# Editing a minibinder against RNA polymerase subunit sigma-24

The target is RNA polymerase subunit sigma-24 from Bacteroidota, possibly just one domain of it.

Target sequence: MEFEYLYKNYSSKIFRVCLGYFNDVEKAKDVMQDTFITVFTHMDELTHHENIPGWIYRIASNKCLRQIENEKKKELIKDYGFLRSNEVDPYMEEKTFVKLHQCIADLPELDRLIIGFFLEDLKQEKIAEILGITHSNVRVRIHRIKEVLSKKMKDDE

Starting binder: MSPEEEADERGERAAQERLGELLEEGVRALRAAQRGLRSPSARREAMRAFRREAFRRVEPFAVRYFYRALRRFLRR

Predicted structure:
């Protein structure tokens, strides 16, 4: 399997998981690239394991969780929402995205990874395996994420 | 599926295909240009910079995809 094939097919997926976690485009891009550096370095150590996508997701989640220890990178998450609102129709979706961005920031760090994996269509059992928690725990957290974000999106000013 | 979501999916697919083309052409050219470099870290850093720049074409579509997927999840 060629590294360029993995990068072409998974870079957007890994970027989106990191985006959900860091809530910062530049940080998500940096951590996504670091993930693929690790993939590249270990290409020669590939075994006959059939779950290469899961392997990549596992590397990404580990790098995301380790970044919690870096206070500077938490502050970069806040810079994503630089836009003031414009009231024309194209900007209505932009306003929704800004609000979603704000609401995600309040989720627990584990929940941000869970929703990122879920939106990439990973099965809940696989998410549980990657994160080292029970499938039941993942299911409960996904339900809670939906309730919390839906309520925040409906709140008046 | 809304027309906006369909347009974004077409745009992302086109950007991902362009990424693939850039990777095939550019990695080959970059490896050839790096043949005189002896430092593994310098070669690794040059490749990282190239890949980061190539991903820039995909980035805006990937960002919109994330938020549209999240919005769709909340509407279920």
């Amino acid at each position: 399997m060629e590294f360029e094939y993995l990068y072409k097919n998974y870079s957007s997926k890994i970027f989106r998981v990191c985006l959900g976690y860091f809530n910062d485009v530049e940080k998500a891009k940096d951590v996504m690239q670091d993930t693929f550096i690790t993939v590249f370095t270990h290409m020669d150590e590939l075994t006959h394991h059939e779950n290469i996508p899961g392997w990549i997701y596992r590397i990404a989640s580990n790098k995301c969780l380790r970044q919690i220890e870096n206070e500077k990178k938490k502050e970069l998450i806040k810079d994503y929402g630089f836009l003031r609102s414009n009231e024309v129709d194209p900007y209505m979706e932009e306003k929704t995205f800004v609000k979603l961005h704000q609401c995600i920031a309040d989720l627990p760090e584990l929940d941000r990874l869970i929703i990122g994996f879920f939106l990439e269509d990973l099965k809940q059992e696989k998410i549980a395996e990657i994160l080292g928690i029970t499938h039941s725990n993942v299911r409960v957290r996904i339900h809670r994420i939906k309730e919390v974000l839906s309520k925040k999106m409906k709140d008046d000013e | 599926m809304s027309p906006e979501e369909e347009a974004d999916e077409r745009g992302e697919r086109a950007a991902q295909e362009r990424l693939g083309e850039l990777l095939e052409e550019g990695v080959r050219a970059l490896r050839a240009a790096q043949r005189g470099l002896r430092s593994p870290s310098a070669r690794r850093e040059a490749m990282r910079a190239f890949r980061r720049e190539a991903f820039r074409r995909v980035e805006p579509f990937a960002v919109r995809y994330f938020y549209r997927a999240l919005r769709r999840f909340l509407r279920r």

All structures and binding effects described here come from computation, not from measurement.

## p.Glu12Asp

The edit p.Glu12Asp is predicted to leave binding essentially unchanged, so the starting binder remains the reference, the best design so far. Glu12, in the binder's first helix, forms a salt bridge with target Arg16. Aspartate, one carbon shorter, makes no lasting contact, and binder Gln16 loses its hydrogen bond to target Ser12. These two polar links appear dispensable.

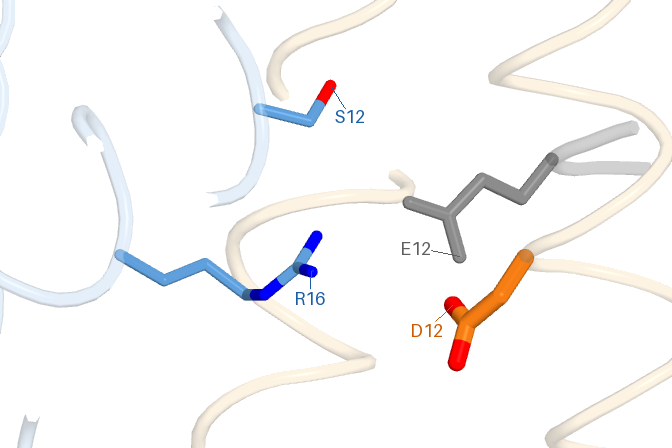
The site of p.Glu12Asp with target Ser12 and Arg16, showing the old side chain in gray, the new one in orange and target residues in blue. Here and below, any dashes link polar atoms that lie close in one sampled model; the text goes by what most predictions agree on, which may be fewer bonds.

## p.Val58Asp

This edit is predicted to impair binding severely. Val58, in the binder's second helix, only grazes target Ser12, yet the mutant has no reliable bound arrangement. That slight contact does not explain the loss, though aspartate may be costly to bury or may weaken the helix.

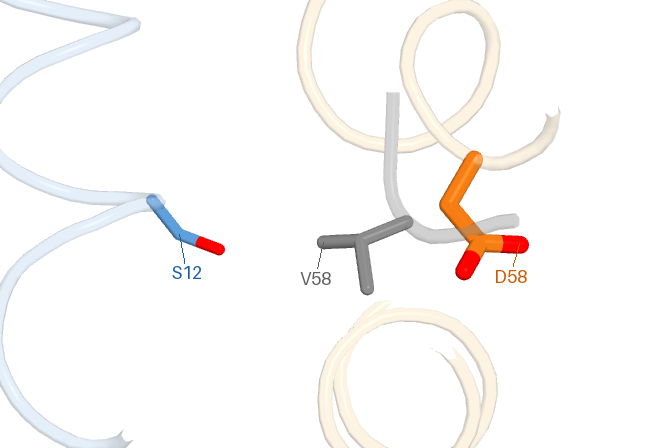
The p.Val58Asp edit beside target Ser12.

## p.Phe66Tyr

With p.Phe66Tyr, predicted binding hardly changes, and the reference keeps phenylalanine. This second-helix ring lies against target Arg16, Leu19, Gly20, Ile104 and Leu119. Tyrosine retains all but Ile104, while new contacts appear elsewhere with target Glu4 and Ile37. The site seems to accept the added hydroxyl without rewarding it.

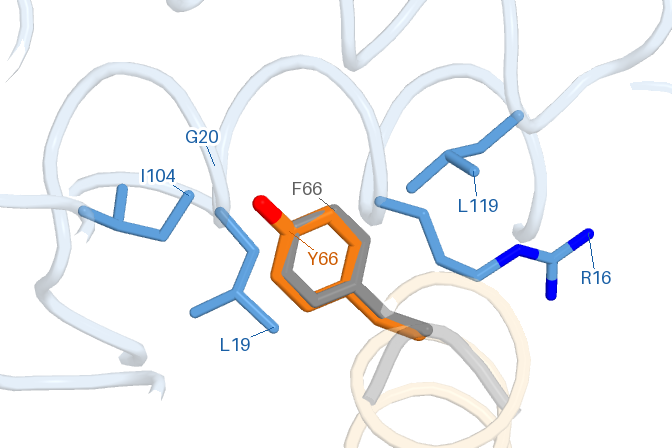
The p.Phe66Tyr edit among target Arg16, Leu19, Gly20, Ile104 and Leu119.

## p.Tyr67Met

Methionine in place of Tyr67 is predicted to impair binding greatly. The tyrosine rests against target Phe97, Leu100 and His101 and hydrogen-bonds to the histidine, whereas the mutant cannot be placed on the target with confidence. Methionine is hydrophobic too, but its flexible chain probably cannot replace a broad, rigid ring.

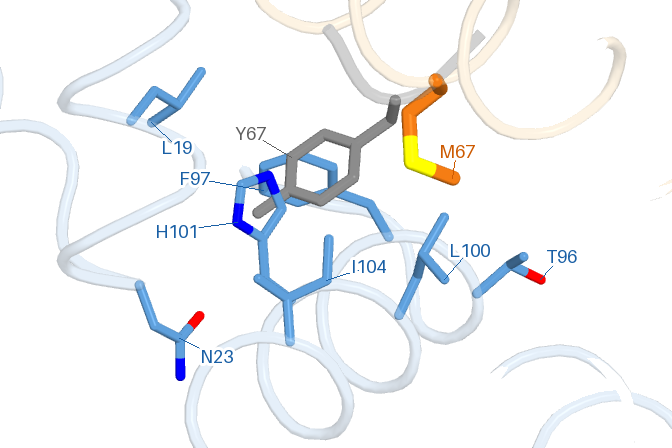
The p.Tyr67Met edit near target Phe97, Leu100 and His101.

## p.Tyr65Ile and p.Arg71Ala

Together, these second-helix edits are predicted to improve binding greatly, and the mutant becomes the reference. Ile65 packs against target Arg16, as tyrosine did. Arg71 only brushed target Thr96, Phe97 and Leu100, and alanine brushes Leu100 alone. Elsewhere, binder Glu17 gains a salt bridge to target Lys8, while binder Tyr67 loses its hydrogen bond to target His101. These modest shifts do not account for so large a gain, and this mutant alone cannot separate the two edits.

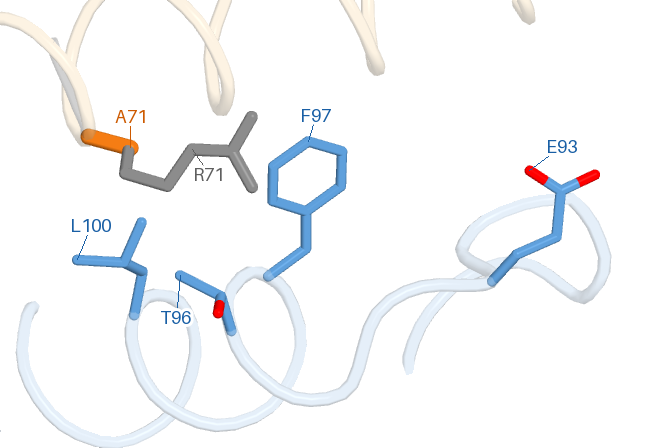
The p.Arg71Ala edit near target Thr96, Phe97 and Leu100.

## p.Gln16Ala and p.Arg52Thr

This pair is predicted to impair binding and is dropped. In the first helix, Ala16 gives up the hydrogen bond to target Ser12 and just reaches target Lys8. In the second, Arg52 formed salt bridges with target Glu26 and Asp30 and lay along Lys29 and Gln33; threonine holds none of these. Removing a positive charge from an acidic patch is a plausible cause, although either edit could contribute.

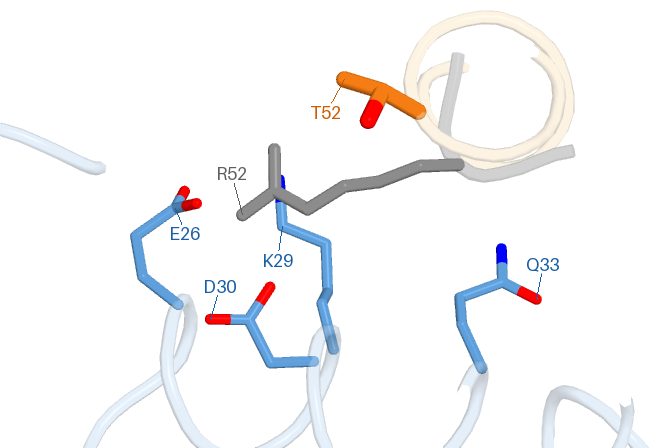
The p.Arg52Thr edit facing target Glu26, Lys29, Asp30 and Gln33.

## p.Gln34Leu

The edit p.Gln34Leu is predicted to impair binding. Gln34, in the first helix, has no lasting partner, and leucine does find one in target Phe40. However, binder Glu12, Gln16 and Glu17 lose their polar links to target Arg16, Ser12 and Lys8. The new hydrophobic contact may seat the helix differently, at a cost greater than its benefit.

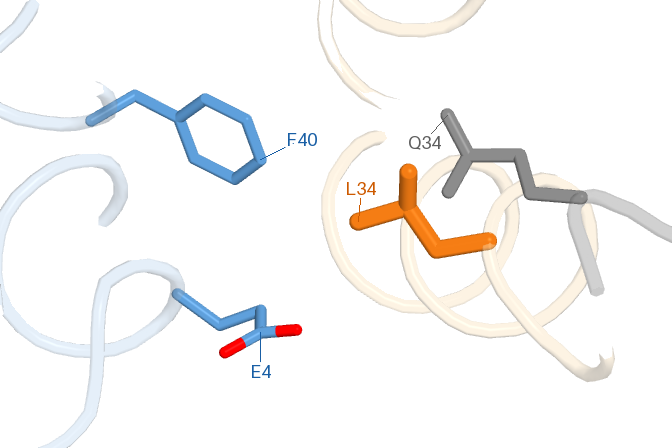
The p.Gln34Leu edit with target Glu4 and Phe40, with the old binder overlaid on the new pose.

## p.Ala62Asp

A large loss of binding is predicted for p.Ala62Asp. The small methyl group of Ala62 sits against target Phe15, and with aspartate no dependable complex emerges. A larger, charged group probably fits poorly here and would have to shed water without gaining a suitable partner.

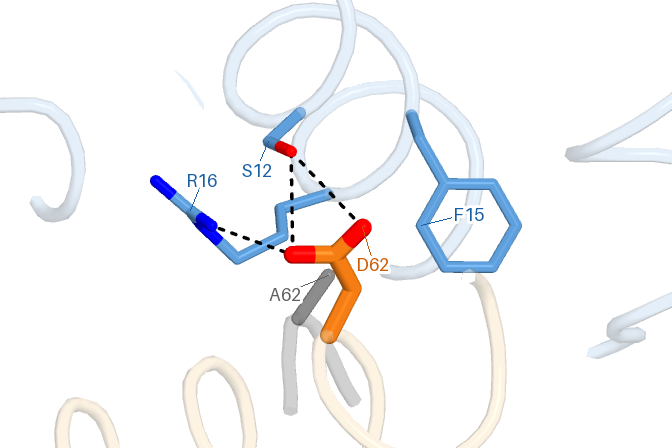
The p.Ala62Asp edit near target Ser12, Phe15 and Arg16.

## p.Phe55Tyr

Tyrosine at position 55 is predicted to impair binding. Phe55, in the second helix, nestles among target Ser11, Ser12, Phe15, Lys29 and Met32. Tyrosine adds a hydrogen bond to Ser12 but loses the contact with Lys29. The site may be too snug for the hydroxyl, so an extra hydrogen bond need not mean a better design.

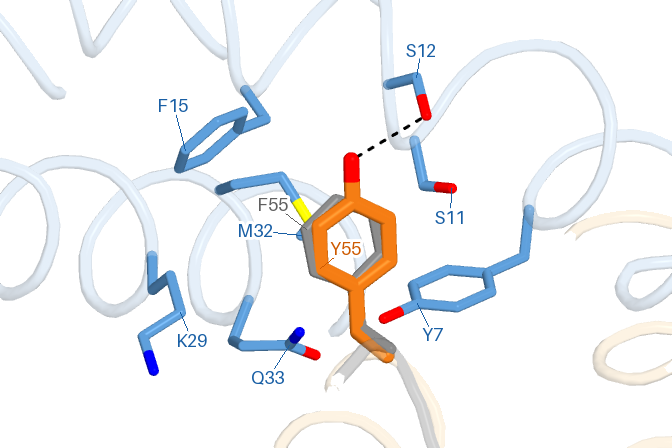
The p.Phe55Tyr edit among target Ser11, Ser12, Phe15, Lys29 and Met32.

## p.Ala71Arg

Restoring arginine at position 71 has no appreciable effect on predicted binding, and the reference keeps alanine. Arginine packs against target Thr96, and the hydrogen bond from binder Tyr67 to target His101 returns. Because this mutant differs from the starting binder only by p.Tyr65Ile, that edit appears to supply the earlier gain.

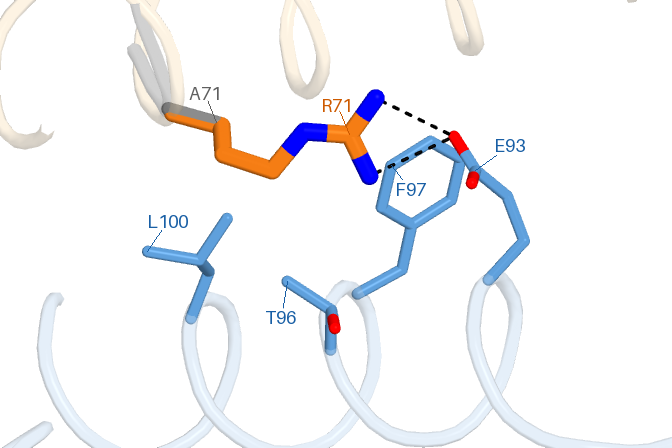
The p.Ala71Arg edit near target Thr96, Phe97 and Leu100.

## p.Leu23Val and p.Pro60Leu

In combination, these edits are predicted to impair binding. In the first helix, the shorter Val23 touches target Tyr7 where leucine touched Glu4. In the second, Leu60 meets target Tyr91 just as proline did. Binder Arg48 also loses its packing against target Ile37, and binder Arg51 its backbone hydrogen bond to target Tyr7. The helices may settle less well, but neither edit can be singled out.

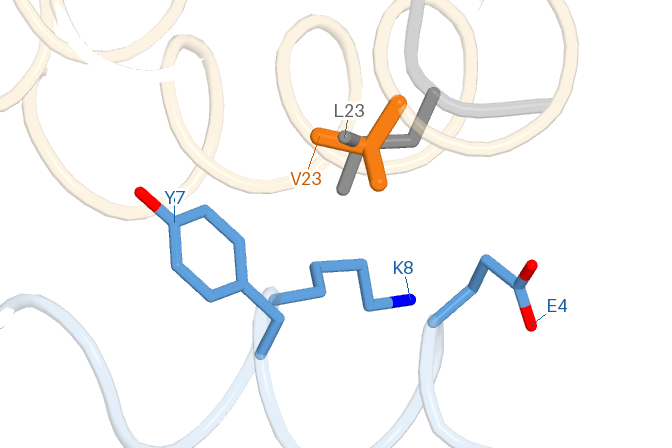
The p.Leu23Val edit near target Glu4, Tyr7 and Lys8.

## p.Leu19Met and p.Arg31Met

These two first-helix edits are predicted to impair binding sharply. Binder position 19 moves from target Tyr7 to Ser12, and position 31 trades a faint contact with target Phe40 for one with Glu4. The polar links of binder Glu12, Gln16 and Glu17 vanish, and gains elsewhere, including a salt bridge from binder Arg51 to target Asp34, do not compensate. The pattern suggests a displaced first helix, without showing which edit is responsible.

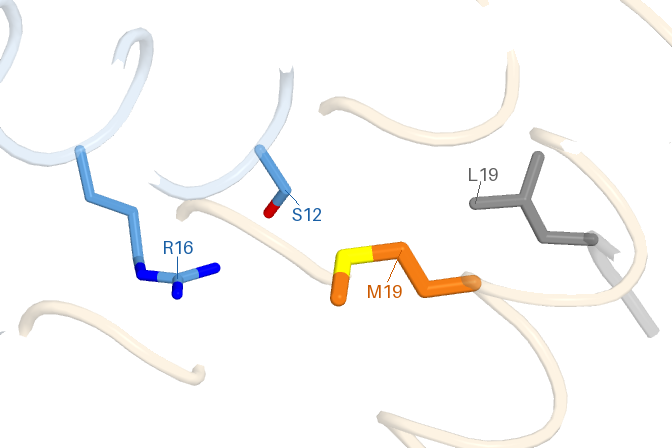
The p.Leu19Met edit with target Ser12 and Arg16, with the old binder superimposed on the new pose.

## p.Ala71Gly

Predicted binding stays about level with p.Ala71Gly, which is not retained. Like alanine, glycine only skims target Leu100. Binder Tyr67 regains its hydrogen bond to target His101, and binder Leu70 loses contact with target Ile104. With arginine, alanine and glycine all faring alike, the side chain at position 71 seems to matter little.

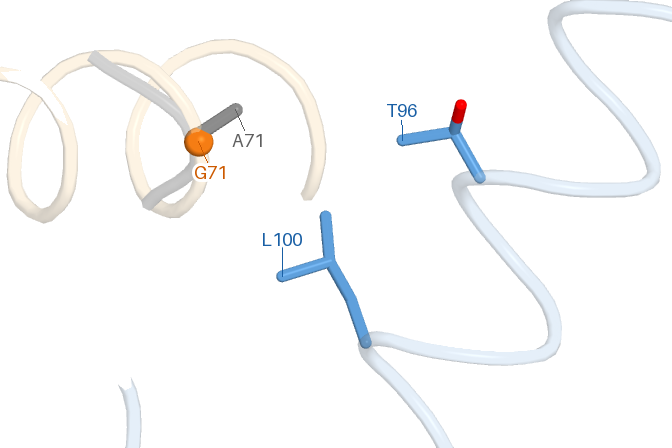
The p.Ala71Gly edit beside target Thr96 and Leu100.

## p.Phe55Trp

The edit p.Phe55Trp is predicted to impair binding substantially. Tryptophan touches the same target residues as phenylalanine, but the binder shifts, and its Glu12, Gln16 and Glu17 lose their polar links. The double ring probably forces this move. Taken with the tyrosine mutant, it suggests that the site has little room beyond a plain phenyl ring.

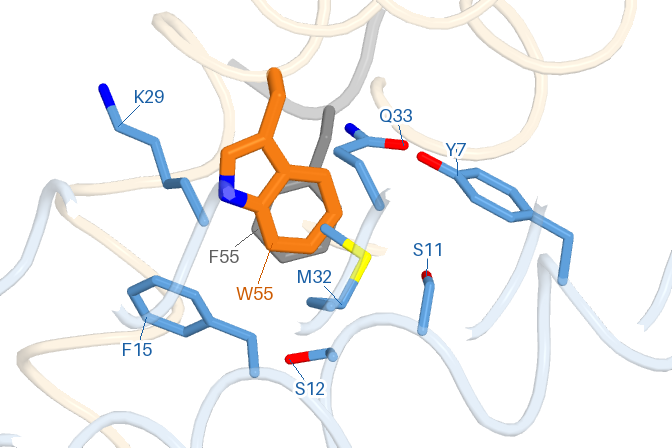
The p.Phe55Trp edit among target Ser11, Ser12, Phe15, Lys29 and Met32.

## p.Glu59Ala

Trimming Glu59 to alanine is predicted to impair binding. This second-helix glutamate lies along target Val25, forms a salt bridge with Lys29 and hydrogen-bonds to Tyr91, despite the like charge of nearby Glu26. Alanine merely grazes target Phe15, and binder Arg52 loses its bridge to target Glu26. The glutamate seems to support a network of charges that outweighs the local repulsion.

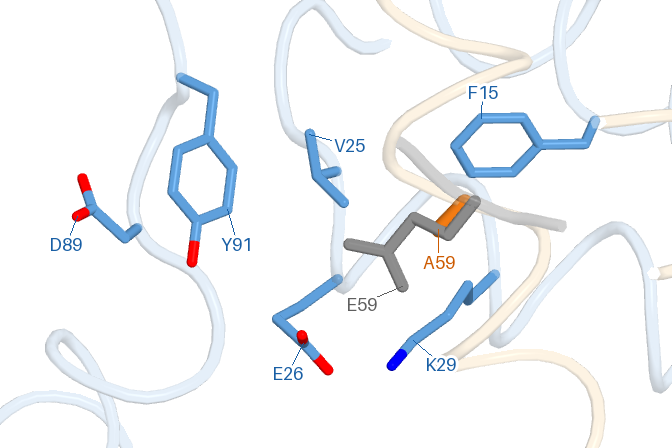
The p.Glu59Ala edit near target Phe15, Val25, Glu26, Lys29 and Tyr91.

## p.Arg52Glu and p.Glu59Asp

A steep fall in binding is predicted for this pair, and the mutant has no convincing bound position. Glu52 puts a negative charge where arginine paired with target Glu26 and Asp30. Asp59 keeps its charge but may be too short to engage target Lys29 and Tyr91. Both mechanisms are plausible, and their shares are unresolved.

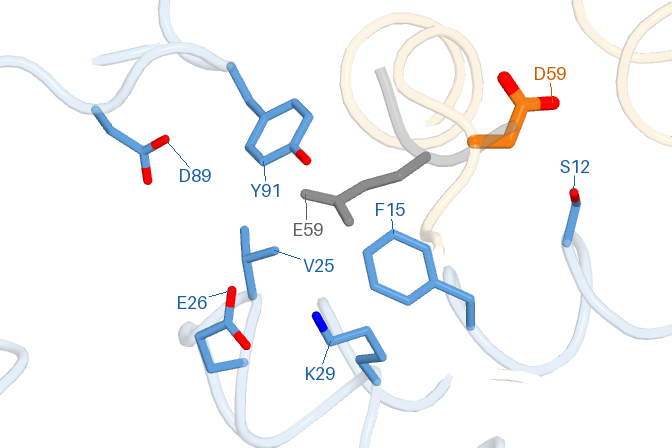
The p.Glu59Asp edit near target Val25, Glu26, Lys29 and Tyr91.

## p.Arg51Leu

The edit p.Arg51Leu is predicted to improve binding, and this mutant becomes the reference. Leucine keeps arginine's packing against target Phe3 and Tyr7, along with the backbone hydrogen bond to Tyr7. Further along the same helix, binder Arg44 and Met47 gain contacts with target Ile37 and Phe40, respectively. This aromatic patch probably wanted only the hydrocarbon part of arginine, which leucine offers without a charge to bury.

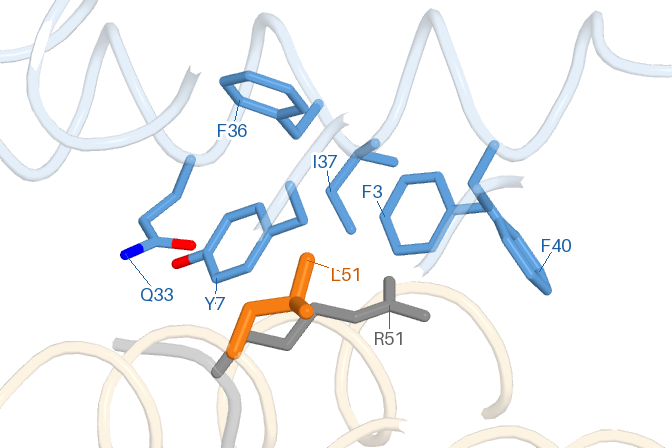
The p.Arg51Leu edit among target Phe3, Tyr7, Phe36, Ile37 and Phe40.

## p.Arg64Glu

Reversing the charge at position 64 is predicted to impair binding. Arg64 lies against target Phe97, which glutamate scarcely reaches, and the return of the hydrogen bond from binder Tyr67 to target His101 does not make up for it. A long, positive side chain probably suits the aromatic ring better than a shorter, negative one.

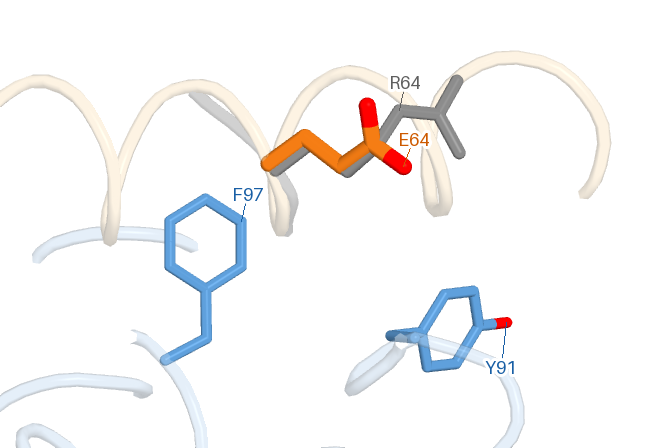
The p.Arg64Glu edit near target Tyr91 and Phe97.

## p.Met47Gln

No real change in binding is predicted for p.Met47Gln, so the reference keeps methionine. Both side chains pack against target Ile37 and Phe40, and binder Leu19 picks up a contact with target Lys8. Similar length may be enough at this second-helix position, even with a polar tip.

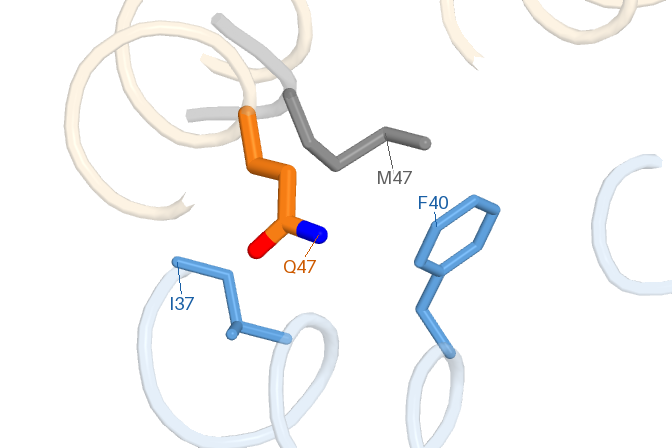
The p.Met47Gln edit beside target Ile37 and Phe40.

## The resulting design

The best design carries p.Arg51Leu, p.Tyr65Ile and p.Arg71Ala. Its interface is modelled with confidence, and it is predicted to bind far better than the starting binder.

Final binder: MSPEEEADERGERAAQERLGELLEEGVRALRAAQRGLRSPSARREAMRAFLREAFRRVEPFAVRIFYRALARFLRR

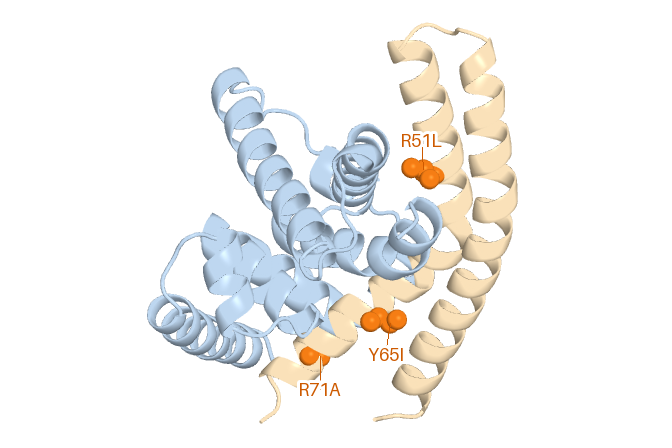
The whole final complex, with the target in pale blue, the binder in pale orange and side chains that differ from the start as orange spheres.

## What the target wants from a binder

The predictions favor a second helix that carries most of the interface through closely fitted hydrophobic side chains. They favor leucine at binder position 51 against target Phe3 and Tyr7, phenylalanine at 55, a small residue at 62 against target Phe15, and isoleucine over tyrosine at 65. Position 66 accepts phenylalanine or tyrosine. At 67, tyrosine's ring seems more important than its intermittent hydrogen bond. Binder Leu70, Phe73 and Leu74 extend the hydrophobic surface toward target Leu119, Ile142 and Leu149, but were never varied.

Charges are favored where they have suitable partners: binder Glu59 by target Lys29, binder Arg64 by target Phe97, and probably binder Arg52 by target Glu26 and Asp30, although it was only changed in double mutants. Positions 12, 47 and 71 tolerate the replacements tried.

The predictions argue against aspartate at 58 or 62, larger rings at 55, methionine at 67 and a negative charge at 64. They also discourage gaining a contact, as leucine at 34 does, at the price of unsettling the first helix.